Researcher: The target is a NUDIX hydrolase from an Acidimicrobiales bacterium: MDRAAGGVVCHDGAVLVVHRPRYDDWSLPKGHLNRGESWEEAALREVREETGVRCAITSAPYPVSYLIASGVPKLVLFYAMAPTKVPKRLAGDPSEVDEVAWWDIADAVRALSYETEREACAALTISHLRRRSSAAS

The starting nanobody is: EVQLVESGGGLVQAGGSLRLSCAASGSTFRLPNSRWYRQAPGKQRELVASIRNDGSTEYVDSVKGRFTISRDNAENTLYLQMNSLKPEDTAVYYCWDVGSYGFGEEYWGQGTQVTVSS

Co-folded model of the target and the binder:
């Protein structure tokens, strides 16, 4: 079983996204679990490593599953997250990520490079959109 | 499971043209970046051309103006139109794609031979 975890980090109506020069893509921060690591630990660690942002998980996981080329099942869990502190500068691991940015939720849902990540973003930010339109309802 | 299958290679005289195709099966060819690579005898595999989902393209200098990469999303097929072929273009040509799920899962075709005779 191939296992990975990541985050949809929301702050002030925006989502944290990363650019990866190897693939020339924009994606959610994510990566594989280390040996002995929980899903939540991996998600928080990968977000911190790729973006420099420390977070708390605010949702149940959003699962993405598929078979990789070898026929091995892969499960990815995305969690909604909120920053516990927003750093003045966003900085990721320069070996994999060359830009970290906040995109408005609508832009992330339309423009993230991968459909499953656009869907995860939409699903995990729906309460933020309802809260904005309802305004303390 | 994604499989990439190249076709359209063959033997052609210098100055001739070939059109390579790469069909994806088991998934869709909708990725942020699709590429053609080639490997000449005794050399390392090199990037030839790439196309992004916004349609922008890049080429290695040695093929600029002669080769055109394109993609047909409806047929889930990547193409390389090769014009004004030279003996130096002789190689096995591979299509490449990154998986649909954002984990850098790279998929390679088995390759198609292009041989350009003088």
């Amino acid at each position: 079983m191939d296992r990975a975890a990541g985050g949809v980090v929301c702050h002030d109506g925006a989502v944290l996204v990363v650019h990866r020069p190897r693939y020339d893509d924009w994606s959610l921060p994510k990566g594989h679990l280390n040996r002995g690591e929980s899903w939540e630990e991996a998600a928080l660690r990968e977000v911190r490593e790729e973006t420099g942002v420390r977070c708390a998980i605010t949702s149940a996981p959003y699962p993405v599953s598929y078979l990789i080329a070898s026929g091995v099942p892969k499960l990815v869990l995305f969690y909604a997250m909120a920053p516990t502190k927003v750093p003045k500068r966003l900085a990721g691991d320069p070996s994999e990520v060359d830009e970290v940015a906040w995109w408005d939720i609508a832009d992330a849902v339309r423009a993230l490079s991968y459909e499953t990540e656009r869907e995860a973003c939409a699903a995990l930010t729906i309460s933020h959109l309802r809260r904005r339109s309802s305004a303390a309802s | 499971e994604v499989q990439l299958v190249e076709s359209g290679g063959g033997l052609v005289q210098a100055g001739g043209s070939l059109r390579l195709s790469c069909a994806a099966s088991g998934s869709t060819f909708r990725l942020p970046n699709s590429r053609w690579y080639r490997q000449a005898p005794g050399k390392q595999r090199e990037l030839v051309a790439s196309i992004r989902n916004d349609g922008s393209t890049e080429y290695v200098d040695s093929v600029k103006g002669r080769f055109t990469i394109s993609r047909d999303n409806a047929e889930n097929t990547l193409y390389l139109q090769m014009n004004s072929l030279k003996p130096e273009d002789t190689a096995v040509y591979y299509c490449w794609d990154v998986g649909s799920y954002g984990f850098g899962e790279e998929y390679w075709g088995q390759g198609t031979q292009v041989t350009v005779s003088s």

Modeller: The structures and binding effects described here, however plausible, are computed rather than measured.

Researcher: Numbering each chain sequentially, is the nanobody's F103Q variant a tighter or a looser binder than the start?

Modeller: Much tighter, by prediction. In CDR3, F103 rests against target A4, K30, K74 and V76. Glutamine keeps all but A4, and binder Y101 gains contact with target V64. A polar amide probably suits the neighbouring lysines better than a phenyl ring does. This becomes the working design.

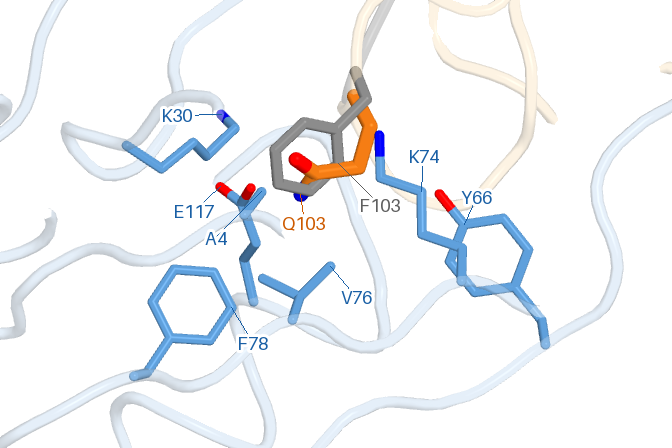
F103Q, with the old side chain in gray, the new in orange, and target residues including A4, K30, K74 and V76 in blue. Only one of the repeated predictions is pictured each time, with dashes for its possible hydrogen bonds; some don't hold up in repeat predictions, and the text doesn't count them.

Researcher: What do P32F, V98L and S100P together do to affinity?

Modeller: They raise predicted affinity, and all are carried forward. Binder residue 32, in CDR1, still meets target Y114. In CDR3, residue 98 still meets target Y23, while 100 only grazes target Y114 and T116. Binder E106 gains a hydrogen bond to target Y23. Larger hydrophobic side chains may fit more snugly and proline may steady the loop, but this variant cannot apportion the credit.

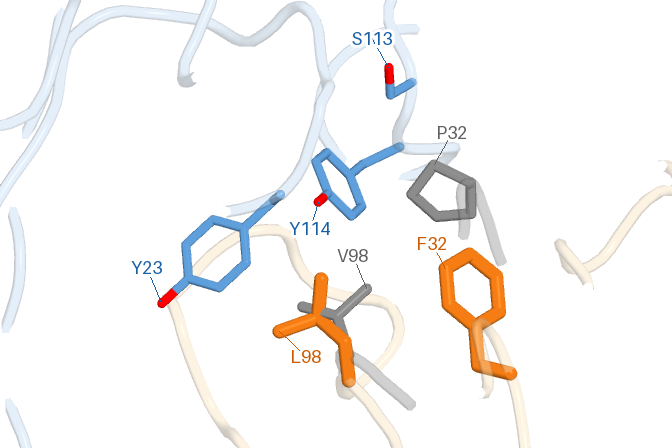
V98L and P32F beside target Y23, S113 and Y114.

Researcher: Does reverting just one of them, L98V, weaken or strengthen the association?

Modeller: It weakens the modelled association, so leucine stays. Either side chain touches target Y23, but leucine's longer reach may cover the ring better. The variant also brings binder E105 near the similarly charged target D2, which may offset a new hydrogen bond from binder Q103 to target E117.

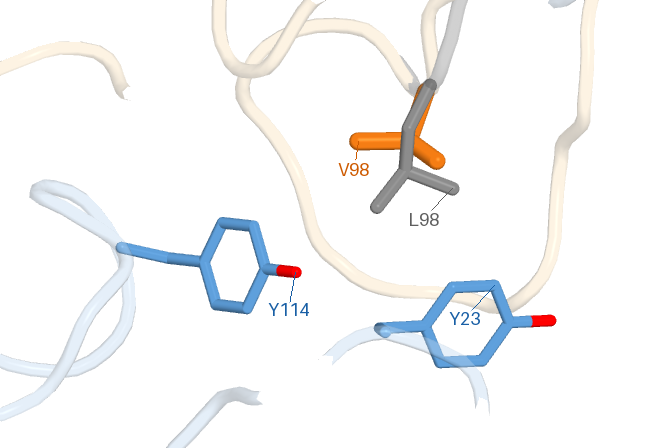
L98V beside target Y23 and Y114.

Researcher: Does G104E, in CDR3, weaken the interaction?

Modeller: Yes, the predicted interaction is far weaker. Glycine skims target R20 and Y23, and glutamate merely skims Y23 and H32. Nearby, hydrogen bonds from binder G102 to target K30 and binder E105 to target Y66 disappear, suggesting that the added side chain disturbs the loop.

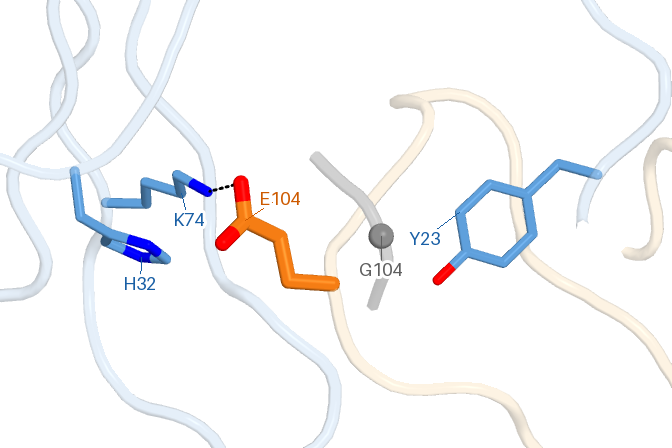
G104E with target Y23, H32 and K74.

Researcher: Does L98Q hurt binding?

Modeller: Yes, it is expected to hurt badly. Glutamine keeps contact with target Y23 and adds a hydrogen bond to target Y114, but binder R35 loses its bond to the target R22 backbone, and binder R52 its salt bridge to target D24. A new polar contact apparently cannot replace leucine's hydrophobic fit.

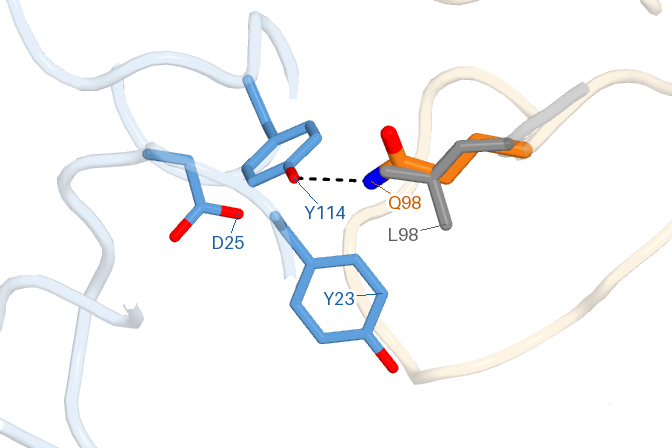
L98Q with target Y23, D25 and Y114.

Researcher: Is the R52K variant tighter or looser than the working design?

Modeller: Tighter in the predictions. This CDR2 residue keeps its salt bridge to target D24, and as lysine it also lies against D24 and hydrogen-bonds to its backbone. The smaller charged group seems to fit more closely. K52 joins the working design.

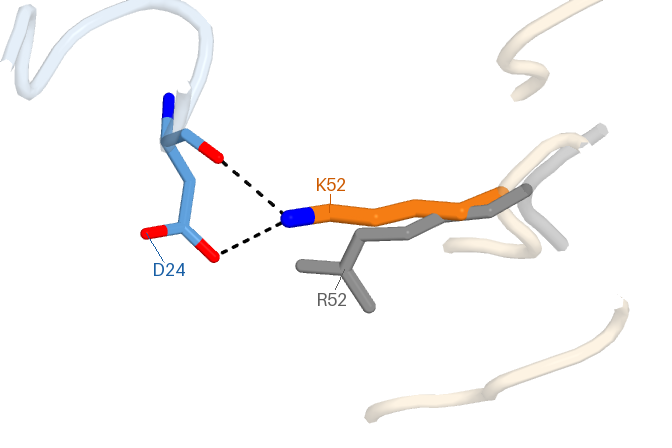
R52K beside target D24.

Researcher: What does P100Q do to affinity?

Modeller: It lowers computed affinity. Proline only brushes target Y114, and glutamine does little more with Y114 and T116. However, binder G102 and Y107 lose their hydrogen bonds to target K30 and A69, respectively. Proline may contribute by shaping CDR3.

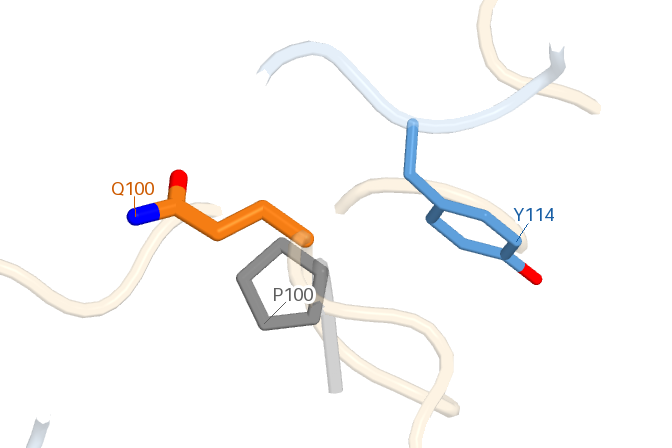
P100Q beside target Y114.

Researcher: Do W96F, G102N and E106Q together weaken or strengthen the association?

Modeller: They greatly weaken the predicted association, leaving no reliable bound structure. In the working design's CDR3, W96 rests on target Y23, the G102 backbone bonds to target R20 and K30, and E106 pairs with target R22 and bonds to Y23. A smaller ring, a crowded backbone or a lost charge could each be responsible.

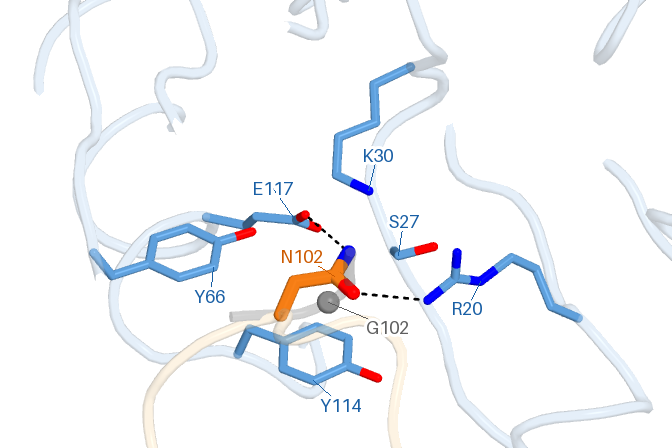
G102N amid target residues including R20, K30 and E117.

Researcher: Does combining F29I, L98V and Y101D weaken the interaction?

Modeller: Yes, sharply, according to the model, which cannot place this variant with confidence. The substitutions alter the side chains meeting target A69 through CDR1, and target Y23, Y66 and T116 through CDR3. L98V is unfavorable alone, but the shares of this loss cannot be separated.

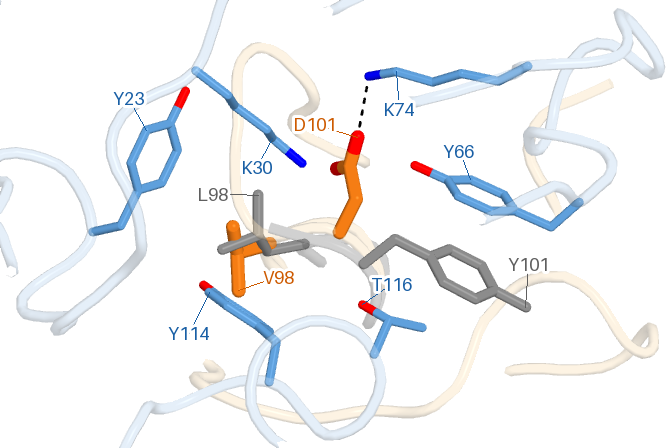
Y101D and L98V with target residues including Y23, Y66 and T116.

Researcher: Does Q103F hurt binding in the present working design?

Modeller: Yes, predicted binding suffers. Phenylalanine regains target A4 while keeping K30, K74 and V76, so the extra contact brings no net benefit. This again suggests that a polar group suits the space beside those lysines.

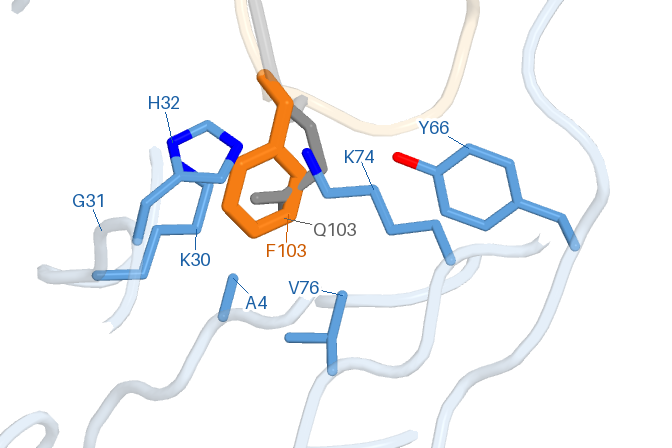
Q103F with target residues including A4, K30, K74 and V76.

Researcher: Is the Y101E variant a tighter or a looser binder?

Modeller: It is predicted to be far looser. Tyrosine lies against target Y66 and the helix residue T116, whereas glutamate yields no dependable placement. Exchanging a broad ring for a charge probably removes important packing.

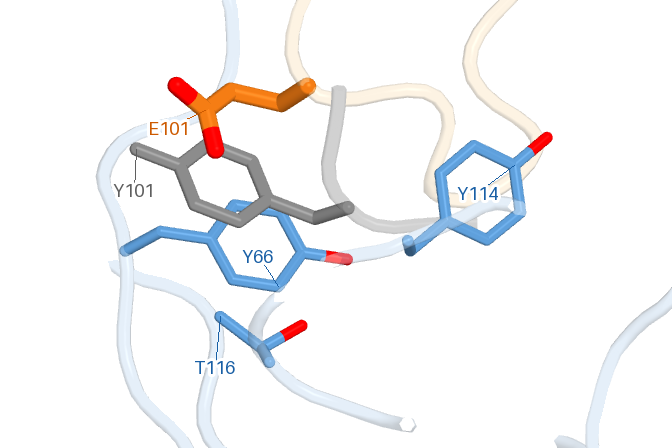
Y101E beside target Y66, Y114 and T116.

Researcher: What do L98P, G104K and Y107F do to affinity?

Modeller: They lower modelled affinity substantially, even though K104 forms a salt bridge with target E96. P98 still touches target Y23, but binder E106 loses its hold on that ring. F107 stays against target A69 without tyrosine's hydrogen bond to its backbone. These losses may outweigh the new bridge, though no single substitution can be blamed.

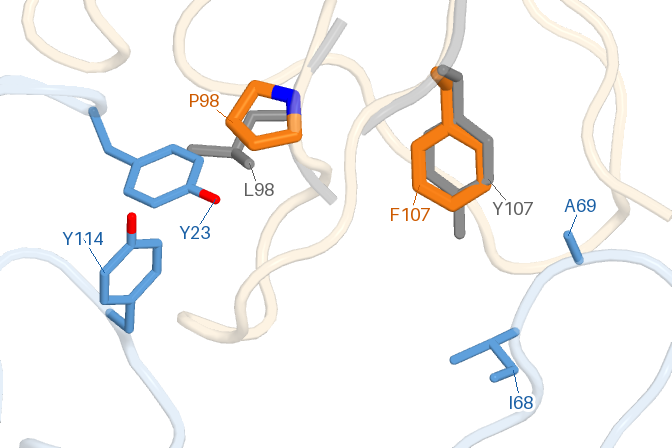
L98P and Y107F with target Y23, I68, A69 and Y114.

Researcher: Does Y101D alone weaken or strengthen the association?

Modeller: It weakens it severely in the predictions. As with glutamate, no trustworthy complex emerges, plausibly because aspartate cannot replace the ring against target Y66 and T116. This substitution could suffice to explain the loss in the earlier combination containing it.

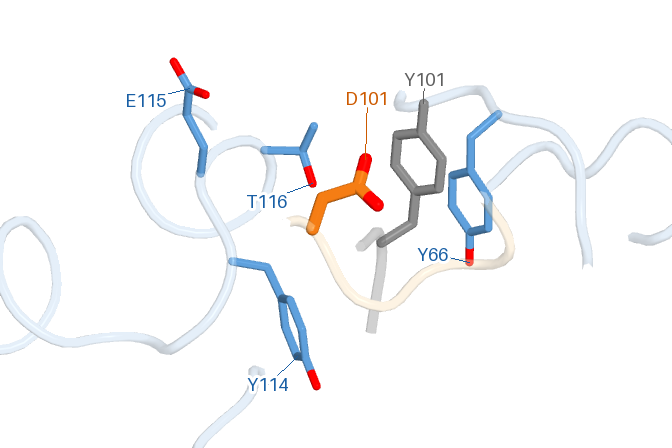
Y101D beside target Y66, Y114, E115 and T116.

Researcher: Does Y107V weaken the interaction?

Modeller: Yes, the computed interaction weakens. At the end of CDR3, tyrosine covers target loop residue A69 and bonds to its backbone, while valine scarcely reaches it. Binder G102 and E105 also lose their bonds to target K30 and Y66, so tyrosine may help anchor the whole loop.

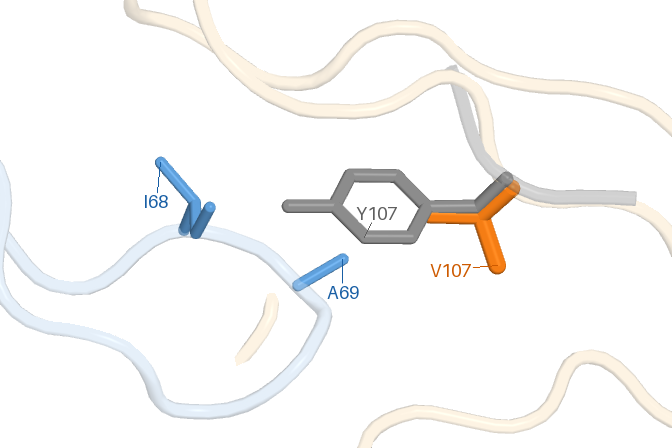
Y107V beside target I68 and A69.

Researcher: Does Y101W hurt binding?

Modeller: Yes, predicted binding drops, though less than with the acidic replacements. Tryptophan retains contact with target Y66 but loses T116. An aromatic ring seems to do part of the job, with tyrosine's shape fitting better.

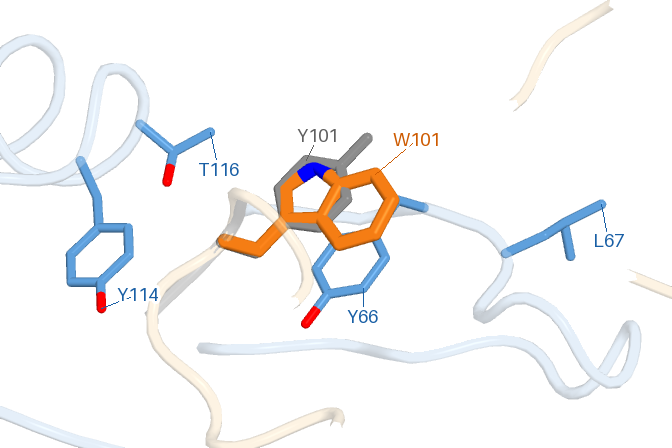
Y101W beside target Y66, L67, Y114 and T116.

Researcher: With R35W, E58K and E105L, is the binder tighter or looser?

Modeller: Far looser, by prediction, and its placement is uncertain. In the working design, R35 in CDR1 bonds to the backbone of target R22 and Y23, and E105 in CDR3 bonds to target Y66. Hydrophobic replacements would probably forfeit those bonds. E58K, in CDR2, might relieve repulsion from target D24, but any such benefit is hidden here.

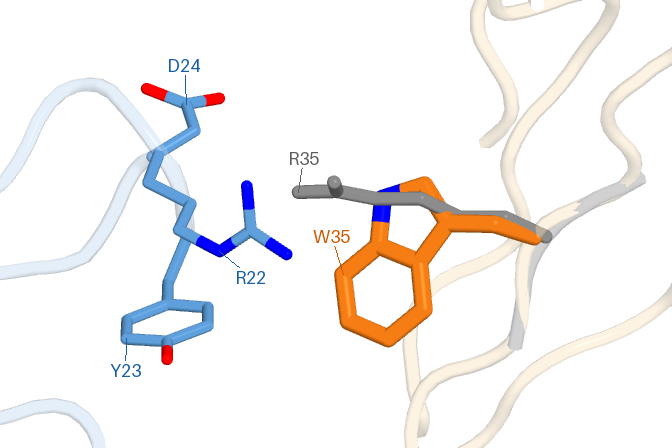
R35W, laid onto the working design's pose, with target R22, Y23 and D24.

Researcher: What does Y107N do to affinity?

Modeller: It lowers expected affinity greatly. Asparagine hardly reaches target A69 and loses the bond to its backbone, while binder G102 loses its bond to target K30. Polarity apparently cannot replace the ring's reach, although the contacts do not explain why asparagine fares worse than valine.

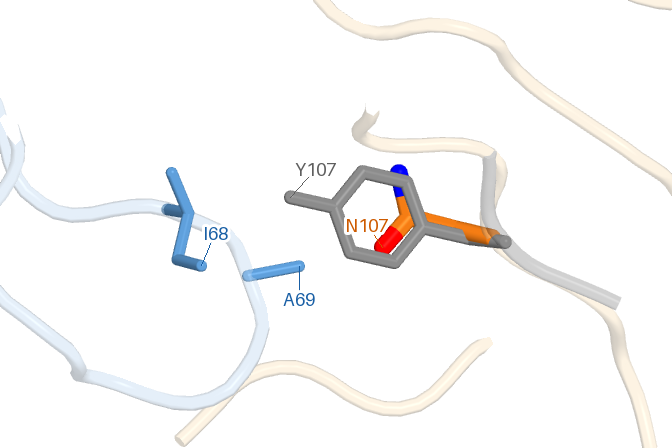
Y107N beside target I68 and A69.

Researcher: Which design comes out best overall?

Modeller: The working design carrying P32F, R52K, V98L, S100P and F103Q. It is predicted to bind far better than the start, with a confidently modelled interface.

Its sequence is: EVQLVESGGGLVQAGGSLRLSCAASGSTFRLFNSRWYRQAPGKQRELVASIKNDGSTEYVDSVKGRFTISRDNAENTLYLQMNSLKPEDTAVYYCWDLGPYGQGEEYWGQGTQVTVSS

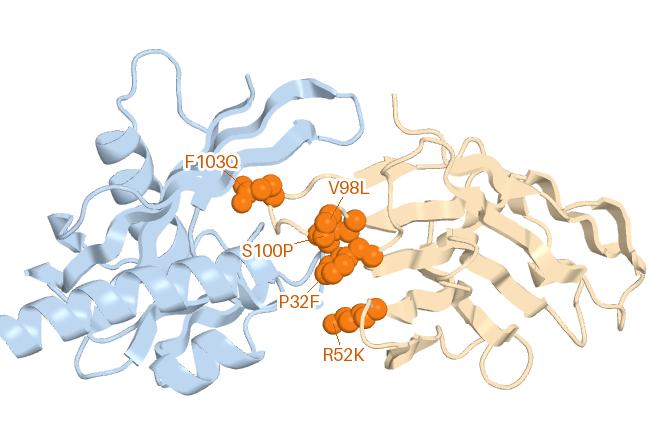
The final complex, with the target in pale blue, the binder in pale orange, and side chains that differ from the start as orange spheres.

Researcher: What does this target want from a binder?

Modeller: The predictions favor an interface carried mainly by CDR3: leucine at 98 against target Y23, tyrosine at 101 against target Y66 and T116, glutamine rather than phenylalanine at 103 beside target K30 and K74, and tyrosine at 107 reaching target A69. Proline at 100 and glycine at 104 seem to support the loop's shape. In CDR2, lysine at 52 suits target D24 better than arginine.

The best model also sets binder F32 against target Y114 and binder W96 against target Y23, with polar bonds from binder R35, G102, E105 and E106. Those positions change only in combinations, so their individual importance is less certain.

The predictions disfavor acidic residues at 101 or 104, a shorter or polar side chain at 98, and small replacements at 107. They also argue against gaining a hydrogen bond or salt bridge at the cost of the existing contacts around target R22, Y23 and D24.